An aspartate set among aromatic side chains was the most distinctive residue of this site on a bacterial SnoaL-like domain-containing protein. The binder was an antibody Fv. Every structure and binding outcome here came from prediction, and nothing was measured.

Target sequence: MNKQQKKVIENYIKAYNDFDINGMTKDLTENVVFENVSNGNVELRTEGIEEFTKQAELAKQYFTERKQTVEFWEFNNSKVTVGIDYKAVLAVDLPNGMKTGDILQLMGKSEFEFENGKIKSITDKS

Starting Fv: VH: QVQLVQSGAEVKKPGASVKVSCKAFGYSSTSLSIHWVRQAPGQGLEWVGWIDPGSGETRYAQKFQGRVTMTRDTSISTAYMELSRLRSDDTAVYYCARPNIGRWAFSISWGQGTMVTVSS VL: DIQMTQSPSSVSASVGDRVTIACQASQYLSRGPNWYQQRPGKAPQLLIYKGRLFKSGVPSRFSGSGSGTDFTLTINSLQPEDFATYYCQQDYTGTVTFGGGTKLEIK

Computed backbone of the complex, before any changes:
């Protein structure tokens, strides 16, 4: 159980890092719920794999390089929490003065919930 | 939900100054800059400026240059906007806004707004 | 500072209608402006980032188009929740400028 969950999540993270949207969606349920929470606010929510895929394609445009590195694992039955060290290189200028080529560095978590060996929800917290 | 929380409404006379605060949960020296935007009653949005929390660098709209000062105190997660030599056309709601970029998206969080009224 | 000129300043329309809002920049914008929606009594909300990047949760009936100095926001098949004021915004010079706004009202 934990080994299979870990493998699924590792494949998902590798696909994210490789800009591989098909790899990211491979082990998601049709009704997957995704949320991105930043500073306590839900800033992005998708329901279902079609919405997730559209957002994943859009997110590729912000970065020329991106990497989530796992810092820790917490397993609790169907729920898995992963500590994330995130580093990325901007592909675009941002309104705050950050420029193409600047480095974004964040610490965060990803909370996964499983259903029948597939991911049914993802909550990214930063 | 945690949001940007601004100080309360202010009533000022012409010639005075006002300082509006914006508490942004998690605001630190590594955060993206805080922007200030105002909106006079029944009017459109007007950008005032921004401040970078790490460097303290500021940029102000030309209209406000010389009258606005933006500061921050990252130890209490708070940004400030001070506008001096107030006049009646400075009457507006003043918003702080925080651009965010993360693993998935660019987004903007807004404060609830602070009404500043300038009248004799 | 770059000027952003919006037209019309207001428009009356019915649910189901198609509406186009124009925004003209005083200088060339390589990717286009941001577009915001503001409902009465609320802070603005980002709809479109740099002419074509959408915030998630923005309905497909919204689209941005145009190039150079001339840009449009199009809303196909208006819904009751779309009645609001819309602003274009540029951020290409290290400063920010908003258009004057377009108020979309129920006919």
């Amino acid at each position: 159980m934990n080994k299979q969950q870990k493998k699924v999540i590792e494949n998902y993270i590798k696909a994210y890092n490789d800009f591989d949207i098909n790899g990211m969606t491979k082990d998601l349920t049709e009704n997957v719920v995704f949320e991105n929470v930043s500073n306590g606010n839900v800033e992005l929510r998708t329901e279902g794999i079609e919405e997730f895929t559209k957002q994943a394609e859009l997110a590729k445009q912000y970065f020329t390089e991106r990497k989530q590195t796992v810092e820790f694992w917490e397993f609790n039955n169907s729920k898995v929490t992963v500590g994330i060290d995130y580093k990325a290189v901007l592909a675009v200028d941002l309104p705050n003065g950050m420029k193409t080529g600047d480095i974004l560095q964040l610490m965060g978590k990803s909370e996964f919930e499983f259903e029948n060996g597939k991911i049914k929800s993802i909550t990214d917290k930063s | 939900q945690v949001q940007l929380v601004q100080s309360g409404a202010e009533v000022k006379k012409p010639g005075a100054s006002v300082k509006v605060s914006c508490k942004a949960f998690g605001y630190s020296s590594t955060s993206l800059s805080i922007h200030w935007v105002r909106q006079a009653p029944g009017q459109g949005l007007e950008w005032v400026g921004w401040i970078d929390p790490g460097s303290g660098e500021t940029r102000y709209a030309q209209k406000f240059q010389g009258r606005v000062t933006m500061t921050r105190d990252t130890s209490i997660s708070t940004a400030y906007m001070e506008l001096s030599r107030l006049r009646s056309d400075d009457t507006a709601v003043y918003y702080c806004a925080r651009p965010n970029i993360g693993r998935w998206a660019f987004s903007i969080s807004w404060g609830q707004g602070t009404m500043v009224t300038v009248s004799s | 500072d770059i000027q952003m000129t919006q037209s019309p300043s207001s428009v009356s329309a019915s649910v189901g209608d198609r509406v186009t809002i124009a925004c003209q920049a005083s200088q060339y914008l390589s990717r286009g402006p941001n577009w915001y929606q503001q409902r009465p009594g609320k802070a603005p909300q980002l709809l479109i980032y740099k002419g074509r990047l959408f915030k998630s949760g923005v309905p497909s009936r919204f689209s941005g188009s145009g190039s150079g100095t001339d840009f449009t926001l199009t809303i196909n098949s208006l819904q009751p929740e779309d009645f609001a004021t819309y602003y274009c915004q540029q951020d290409y010079t290290g400063t920010v400028t908003f258009g004057g706004g377009t108020k979309l009202e129920i006919k």

Numbering is sequential along each chain, not by an antibody scheme. Binder residues are marked VH or VL, and unmarked residues are the target's.

At the start, that aspartate, D124, formed a salt bridge with VH R103 and a hydrogen bond with VH W104, both in CDR-H3. CDR-H1 lay against the target loop around P95 and N96, while CDR-L2 reached L44, Q61 and Y62.

## Variant 1: VH 33 and 109

VH S33E + VH S109V scored below the start. The serine in CDR-H1 had rested on N96, and the one in CDR-H3 had hydrogen-bonded to E43. Valine cannot make that side-chain bond, but no reliable pose emerged to show which swap mattered.

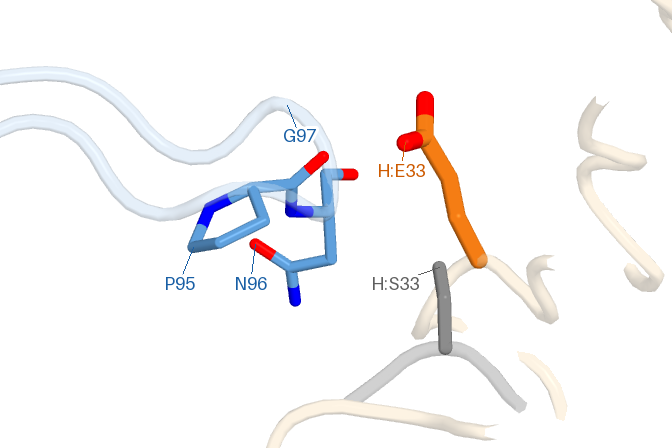
VH S33E beside P95, N96 and G97, with the old side chain gray, the new one orange and target residues blue. Dashes in these pictures mark polar contacts in a single prediction; only those that persist from model to model count as bonds in the text.

## Variant 2: VH 33

Predicted affinity rose with VH S33L, which became the working design. Leucine covered G97 as well as N96, and the backbones of VH 30, 32 and 33 all gained hydrogen bonds to N96. A larger nonpolar side chain apparently seated CDR-H1 better, although the bond from VH S109 to E43 was lost.

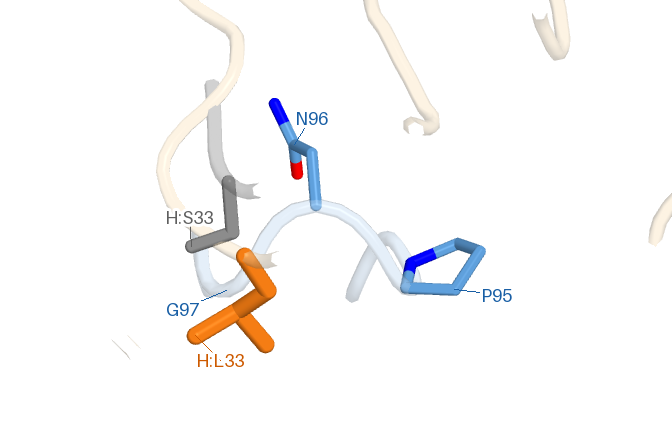
VH S33L beside target P95, N96 and G97.

## Variant 3: VH 26

VH G26Y left predicted binding essentially unchanged and was not kept. Tyrosine in CDR-H1 lay against N39, which glycine had only grazed. Covering this polar loop residue seemed to add little.

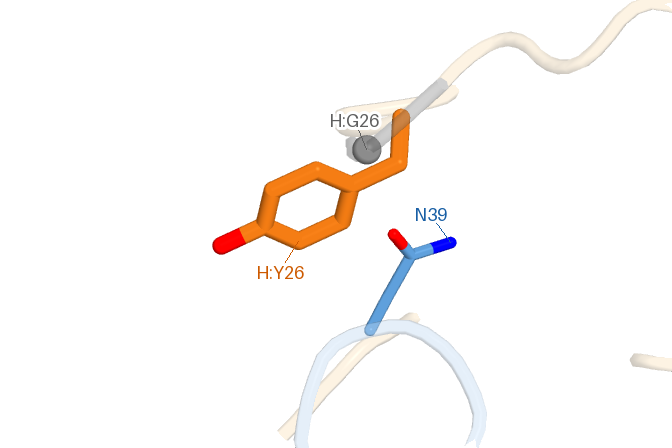
VH G26Y beside target N39.

## Variant 4: VH 101 and VL 53

VH I101L + VL L53S scored far below the working design. In CDR-H3, leucine retained isoleucine's partners Y62, F63, L94 and L104 and added L90. In CDR-L2, serine gave up the packing against Q61 and Y62. Either that loss or leucine's different branching could have been responsible.

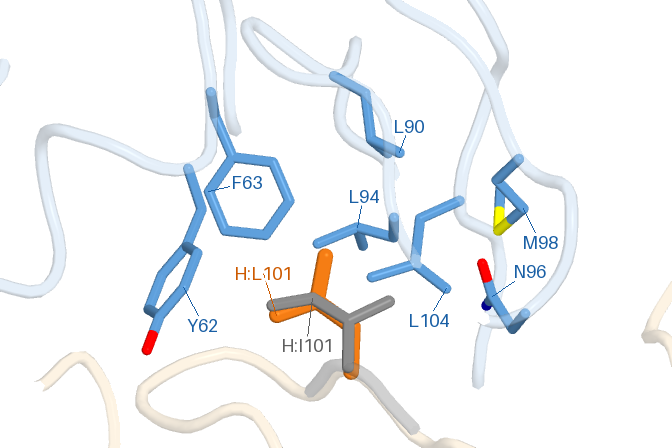
VH I101L among target Y62, F63, L90, L94 and L104.

## Variant 5: Adjacent pairs in CDR-H3 and CDR-L2

The calculation disfavored VH G102N + VH R103P + VL L53S + VL F54L. Arginine had paired with D124 and hydrogen-bonded to Y16, Q68, S110 and the backbones of K109 and K125. Proline merely leaned on Y86 and L106, and both VL positions loosened their hold on the target helix. The asparagine's new bond to N36 presumably could not compensate.

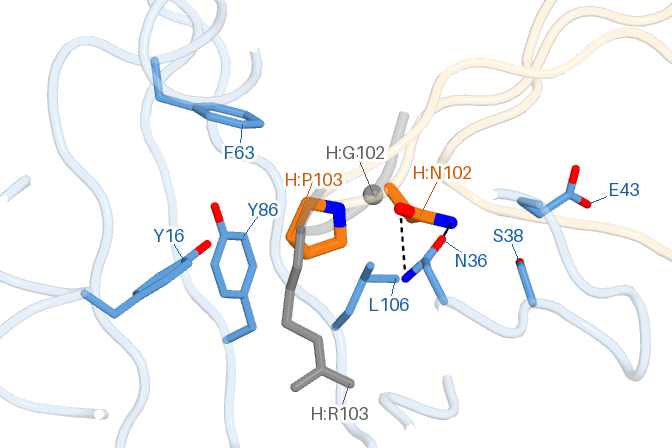
VH G102N + VH R103P near target N36, Y86 and L106.

## Variant 6: VH 99 and three VL positions

Predicted binding was weaker for VH P99L + VL R52T + VL F54L + VL V96L. Direct contacts changed little: VH 99 still met P95 and N96, and VL 54 still met L58. CDR-H1, however, lost two backbone bonds to N96, perhaps because the rigid proline in CDR-H3 had helped position it.

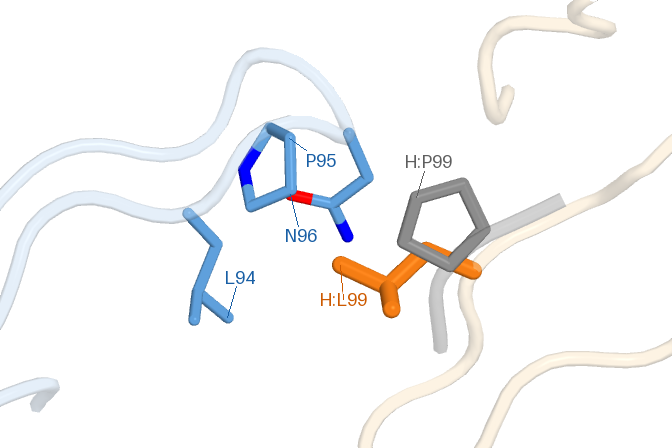
VH P99L beside target L94, P95 and N96.

## Variant 7: VH 99 and 103

Predicted affinity fell sharply with VH P99L + VH R103K, and the complex could not be modelled with confidence. Lysine keeps the charge but lacks arginine's flat array of hydrogen-bond donors. That was a plausible cause, though the proline changed too.

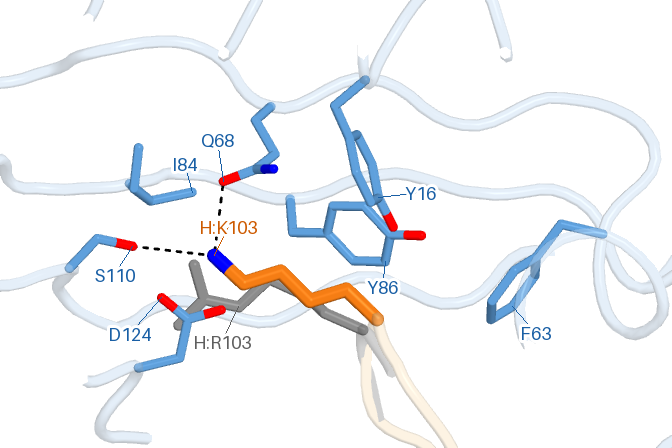
VH R103K near target Q68, Y86, S110 and D124.

## Variant 8: VH 35 and 106

VH H35I + VH F106M was disfavored by the calculation. Histidine had hydrogen-bonded to the backbone of P95, which isoleucine hardly reached. Methionine kept phenylalanine's contacts with Y62 and P95 but not L94. Both swaps thus thinned the contact with one target loop.

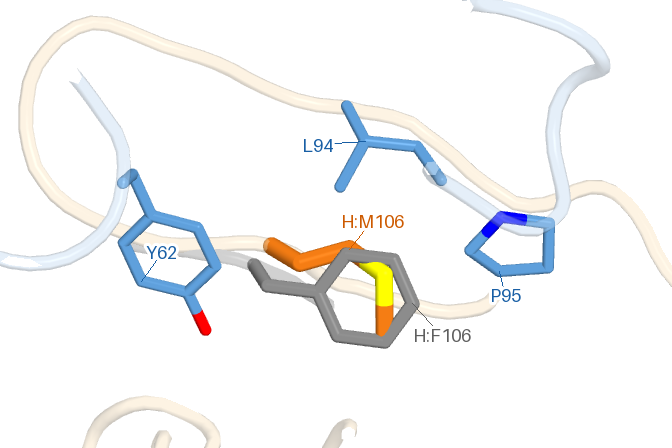
VH F106M beside target Y62, L94 and P95.

## Variant 9: VH 102 and 103

Predicted binding was much weaker with VH G102Y + VH R103N. No trustworthy pose was available to explain it. Asparagine is neutral and probably too short for arginine's network around D124, and tyrosine may have crowded the space by F63, L104 and L106.

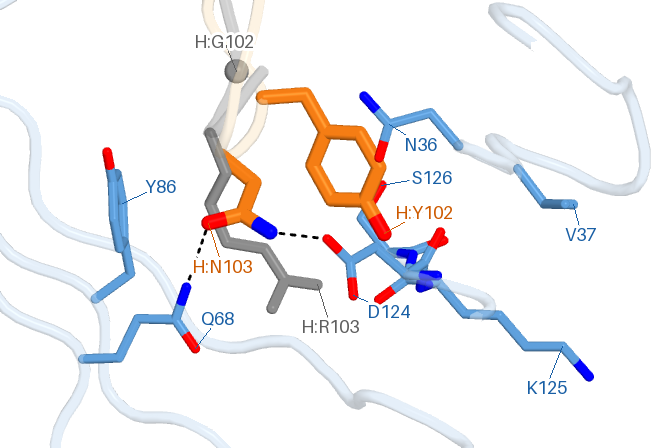
VH G102Y + VH R103N near target N36, Q68, Y86 and D124.

## Variant 10: VH 29 and 30

VH S29M + VH T30R scored about level with the working design and was set aside. Serine had bonded to the Q105 backbone, and threonine had engaged N96 and L104. Neither replacement made lasting contact, suggesting that this part of CDR-H1 contributed little.

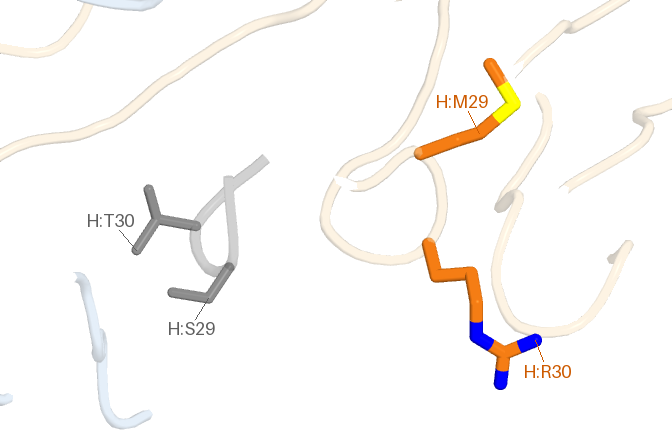
VH S29M + VH T30R, with the old binder laid onto the new pose and no target residue near enough to draw.

## Variant 11: VH 33 and VL 52

The calculation favored VH L33F + VL R52L, and both swaps were carried forward. Phenylalanine kept leucine's backbone bond to N96 and its packing against N96 and G97, while VL 52 only brushed the target before and after. A broader ring or the removal of a charge may have helped, but the contacts did not settle it.

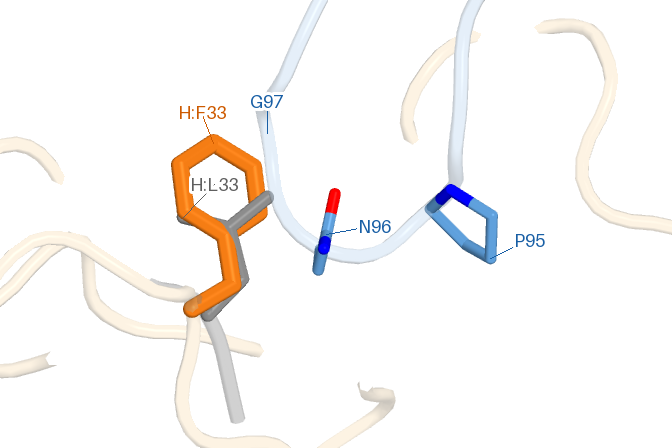
VH L33F beside target P95, N96 and G97.

## Variant 12: VH 99 and VL 52 to 54

VH P99E + VL L52G + VL L53G + VL F54I scored far below the working design. Glutamate lost proline's contact with N96, and VL 54 came off L58. The pose moved, breaking the bonds from VH F33 to N96 and VH H35 to P95. Two glycines may also have made CDR-L2 too flexible.

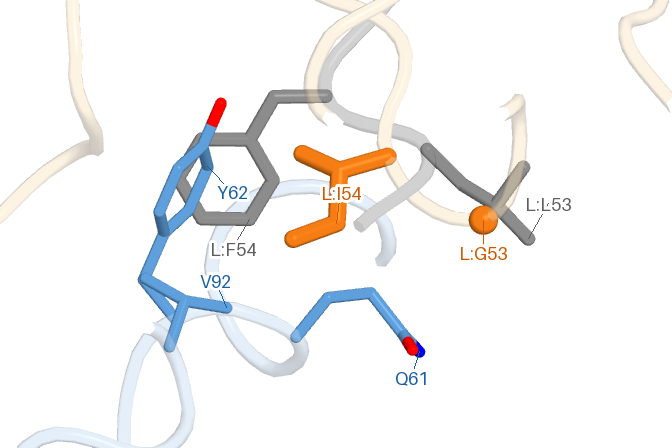
VL L53G + VL F54I near target Q61, Y62 and V92, with the old binder laid onto the new pose.

## Variant 13: VL 56

Predicted affinity fell with VL S56W. This CDR-L2 serine had hydrogen-bonded to the E43 backbone. Tryptophan instead spread over L44, R45 and T46, and VL F54 lost its packing against L58. The extra bulk apparently did not repay what it displaced.

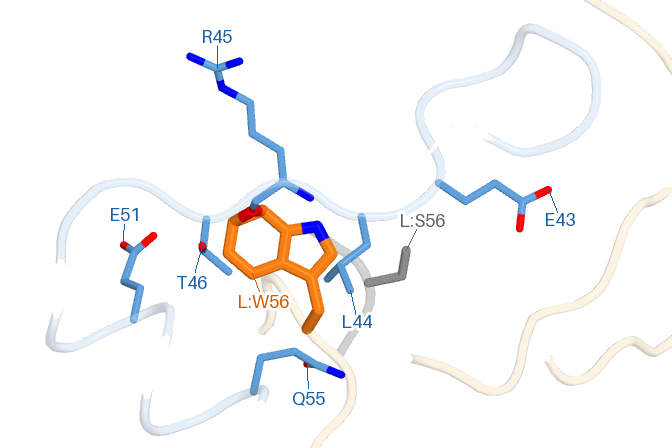
VL S56W beside target E43, L44, R45 and T46.

## Variant 14: VH 31, VH 106 and CDR-L3

VH S31A + VH F106L + VL Y92D + VL G94D scored above the working design and replaced it. Leucine held Y62 and P95 but not L94, and the other three new residues made no persistent contact. VH T30 regained N96 and L104, yet the contacts gave no clear reason for the gain.

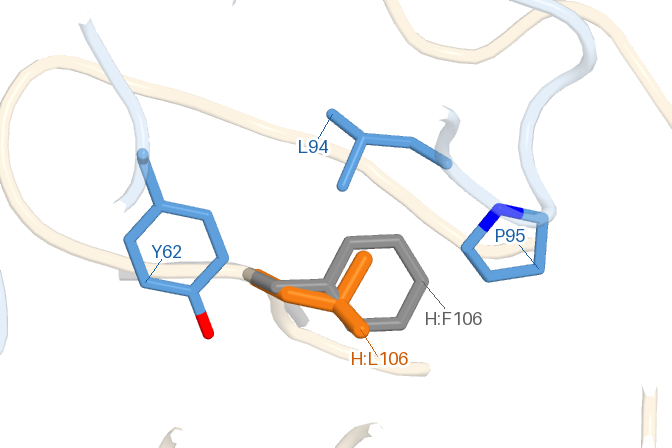
VH F106L beside target Y62, L94 and P95.

## Variant 15: VH 33, 103, 104 and VL 54

Predicted binding weakened with VH F33L + VH R103M + VH W104F + VL F54L. Methionine still lay against Q68, Y86 and D124, but without arginine's side-chain bonds. Phenylalanine occupied much of tryptophan's hydrophobic pocket but could not bond to D124. Leaving that aspartate without either partner was a likely cost, alongside lesser contact at VH 33 and VL 54.

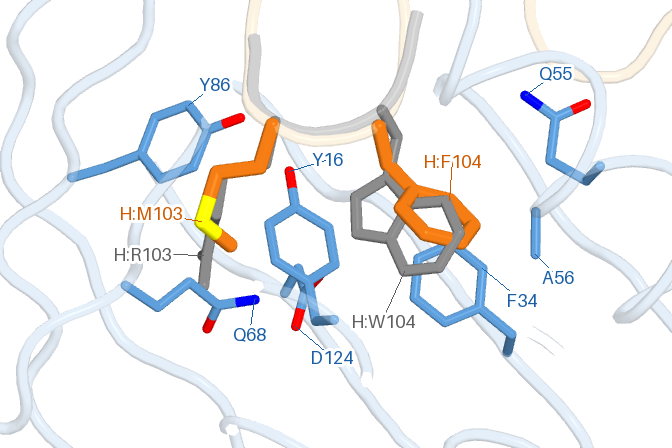
VH R103M + VH W104F among target Y16, F34, Q68, Y86 and D124.

## Variant 16: VH 32 and 108

Predicted binding was stronger with VH L32S + VH I108Y, and both were kept. Serine settled against N96, which leucine had only skimmed, while tyrosine just reached P95. The pose shifted, bringing VL R31 onto Q61 and Y62 as a few hydrogen bonds elsewhere were lost. The gain may have come from this reseating.

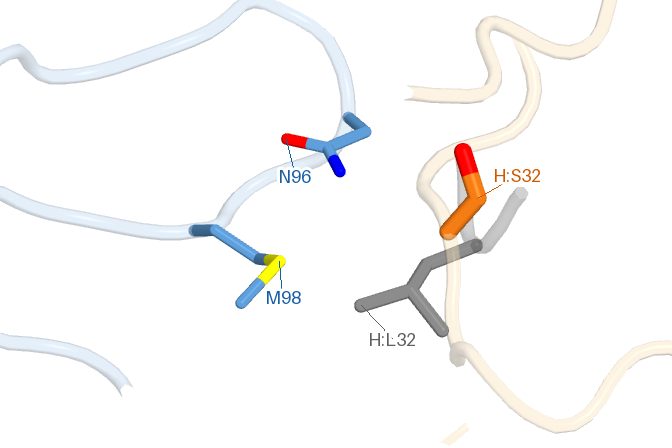
VH L32S beside target N96 and M98.

## Variant 17: VH 101 and VL 55

The calculation strongly disfavored VH I101E + VL K55L. Glutamate bonded to N96 but abandoned Y62 and F63, and the pose changed. The lysine had only glanced off V42 and R45, so placing a charge in the hydrophobic patch was the likelier cause.

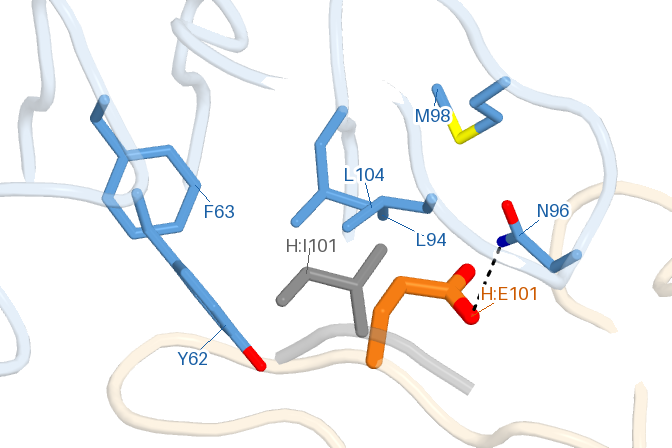
VH I101E among target Y62, F63, L94, N96 and L104.

## What the predictions favored

Variant 16 was the best design, scoring far above the start with a confidently predicted interface. Relative to the start, it carried VH S31A + L32S + S33F + F106L + I108Y and VL R52L + Y92D + G94D.

Final Fv: VH: QVQLVQSGAEVKKPGASVKVSCKAFGYSSTASFIHWVRQAPGQGLEWVGWIDPGSGETRYAQKFQGRVTMTRDTSISTAYMELSRLRSDDTAVYYCARPNIGRWALSYSWGQGTMVTVSS VL: DIQMTQSPSSVSASVGDRVTIACQASQYLSRGPNWYQQRPGKAPQLLIYKGLLFKSGVPSRFSGSGSGTDFTLTINSLQPEDFATYYCQQDDTDTVTFGGGTKLEIK

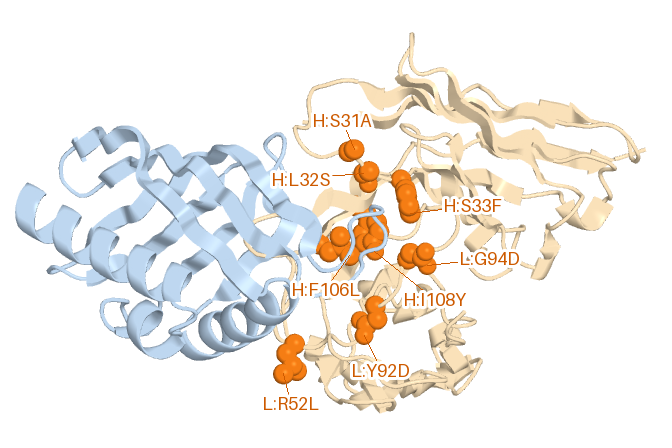
The final complex, with the target pale blue, the binder pale orange and side chains that differ from the start as orange spheres.

The predictions favored a CDR-H3 with arginine at VH 103 for the polar network around D124, tryptophan at VH 104 to bond to that aspartate while filling the pocket by F34 and F52, and isoleucine at VH 101 against Y62, F63, L94 and L104. Every variant altering these residues, or VH P99, scored lower, although each carried several swaps.

At the loop around P95 and N96, the calculation preferred a large hydrophobic residue at VH 33, the only position where a lone swap raised predicted affinity. The best design also had histidine at VH 35 to bond to the target backbone, serine at VH 32 and leucine at VH 106. VH 26, 29 and 30 tolerated the changes tried.

In CDR-L2, the better-scoring designs retained VL L53, VL F54 and the small, polar VL S56. The changes to avoid, by these predictions, were bulk at VL 56 and, less directly, a charge at VH 101, a glycine-rich CDR-L2, and any swap that stripped D124 of its partners.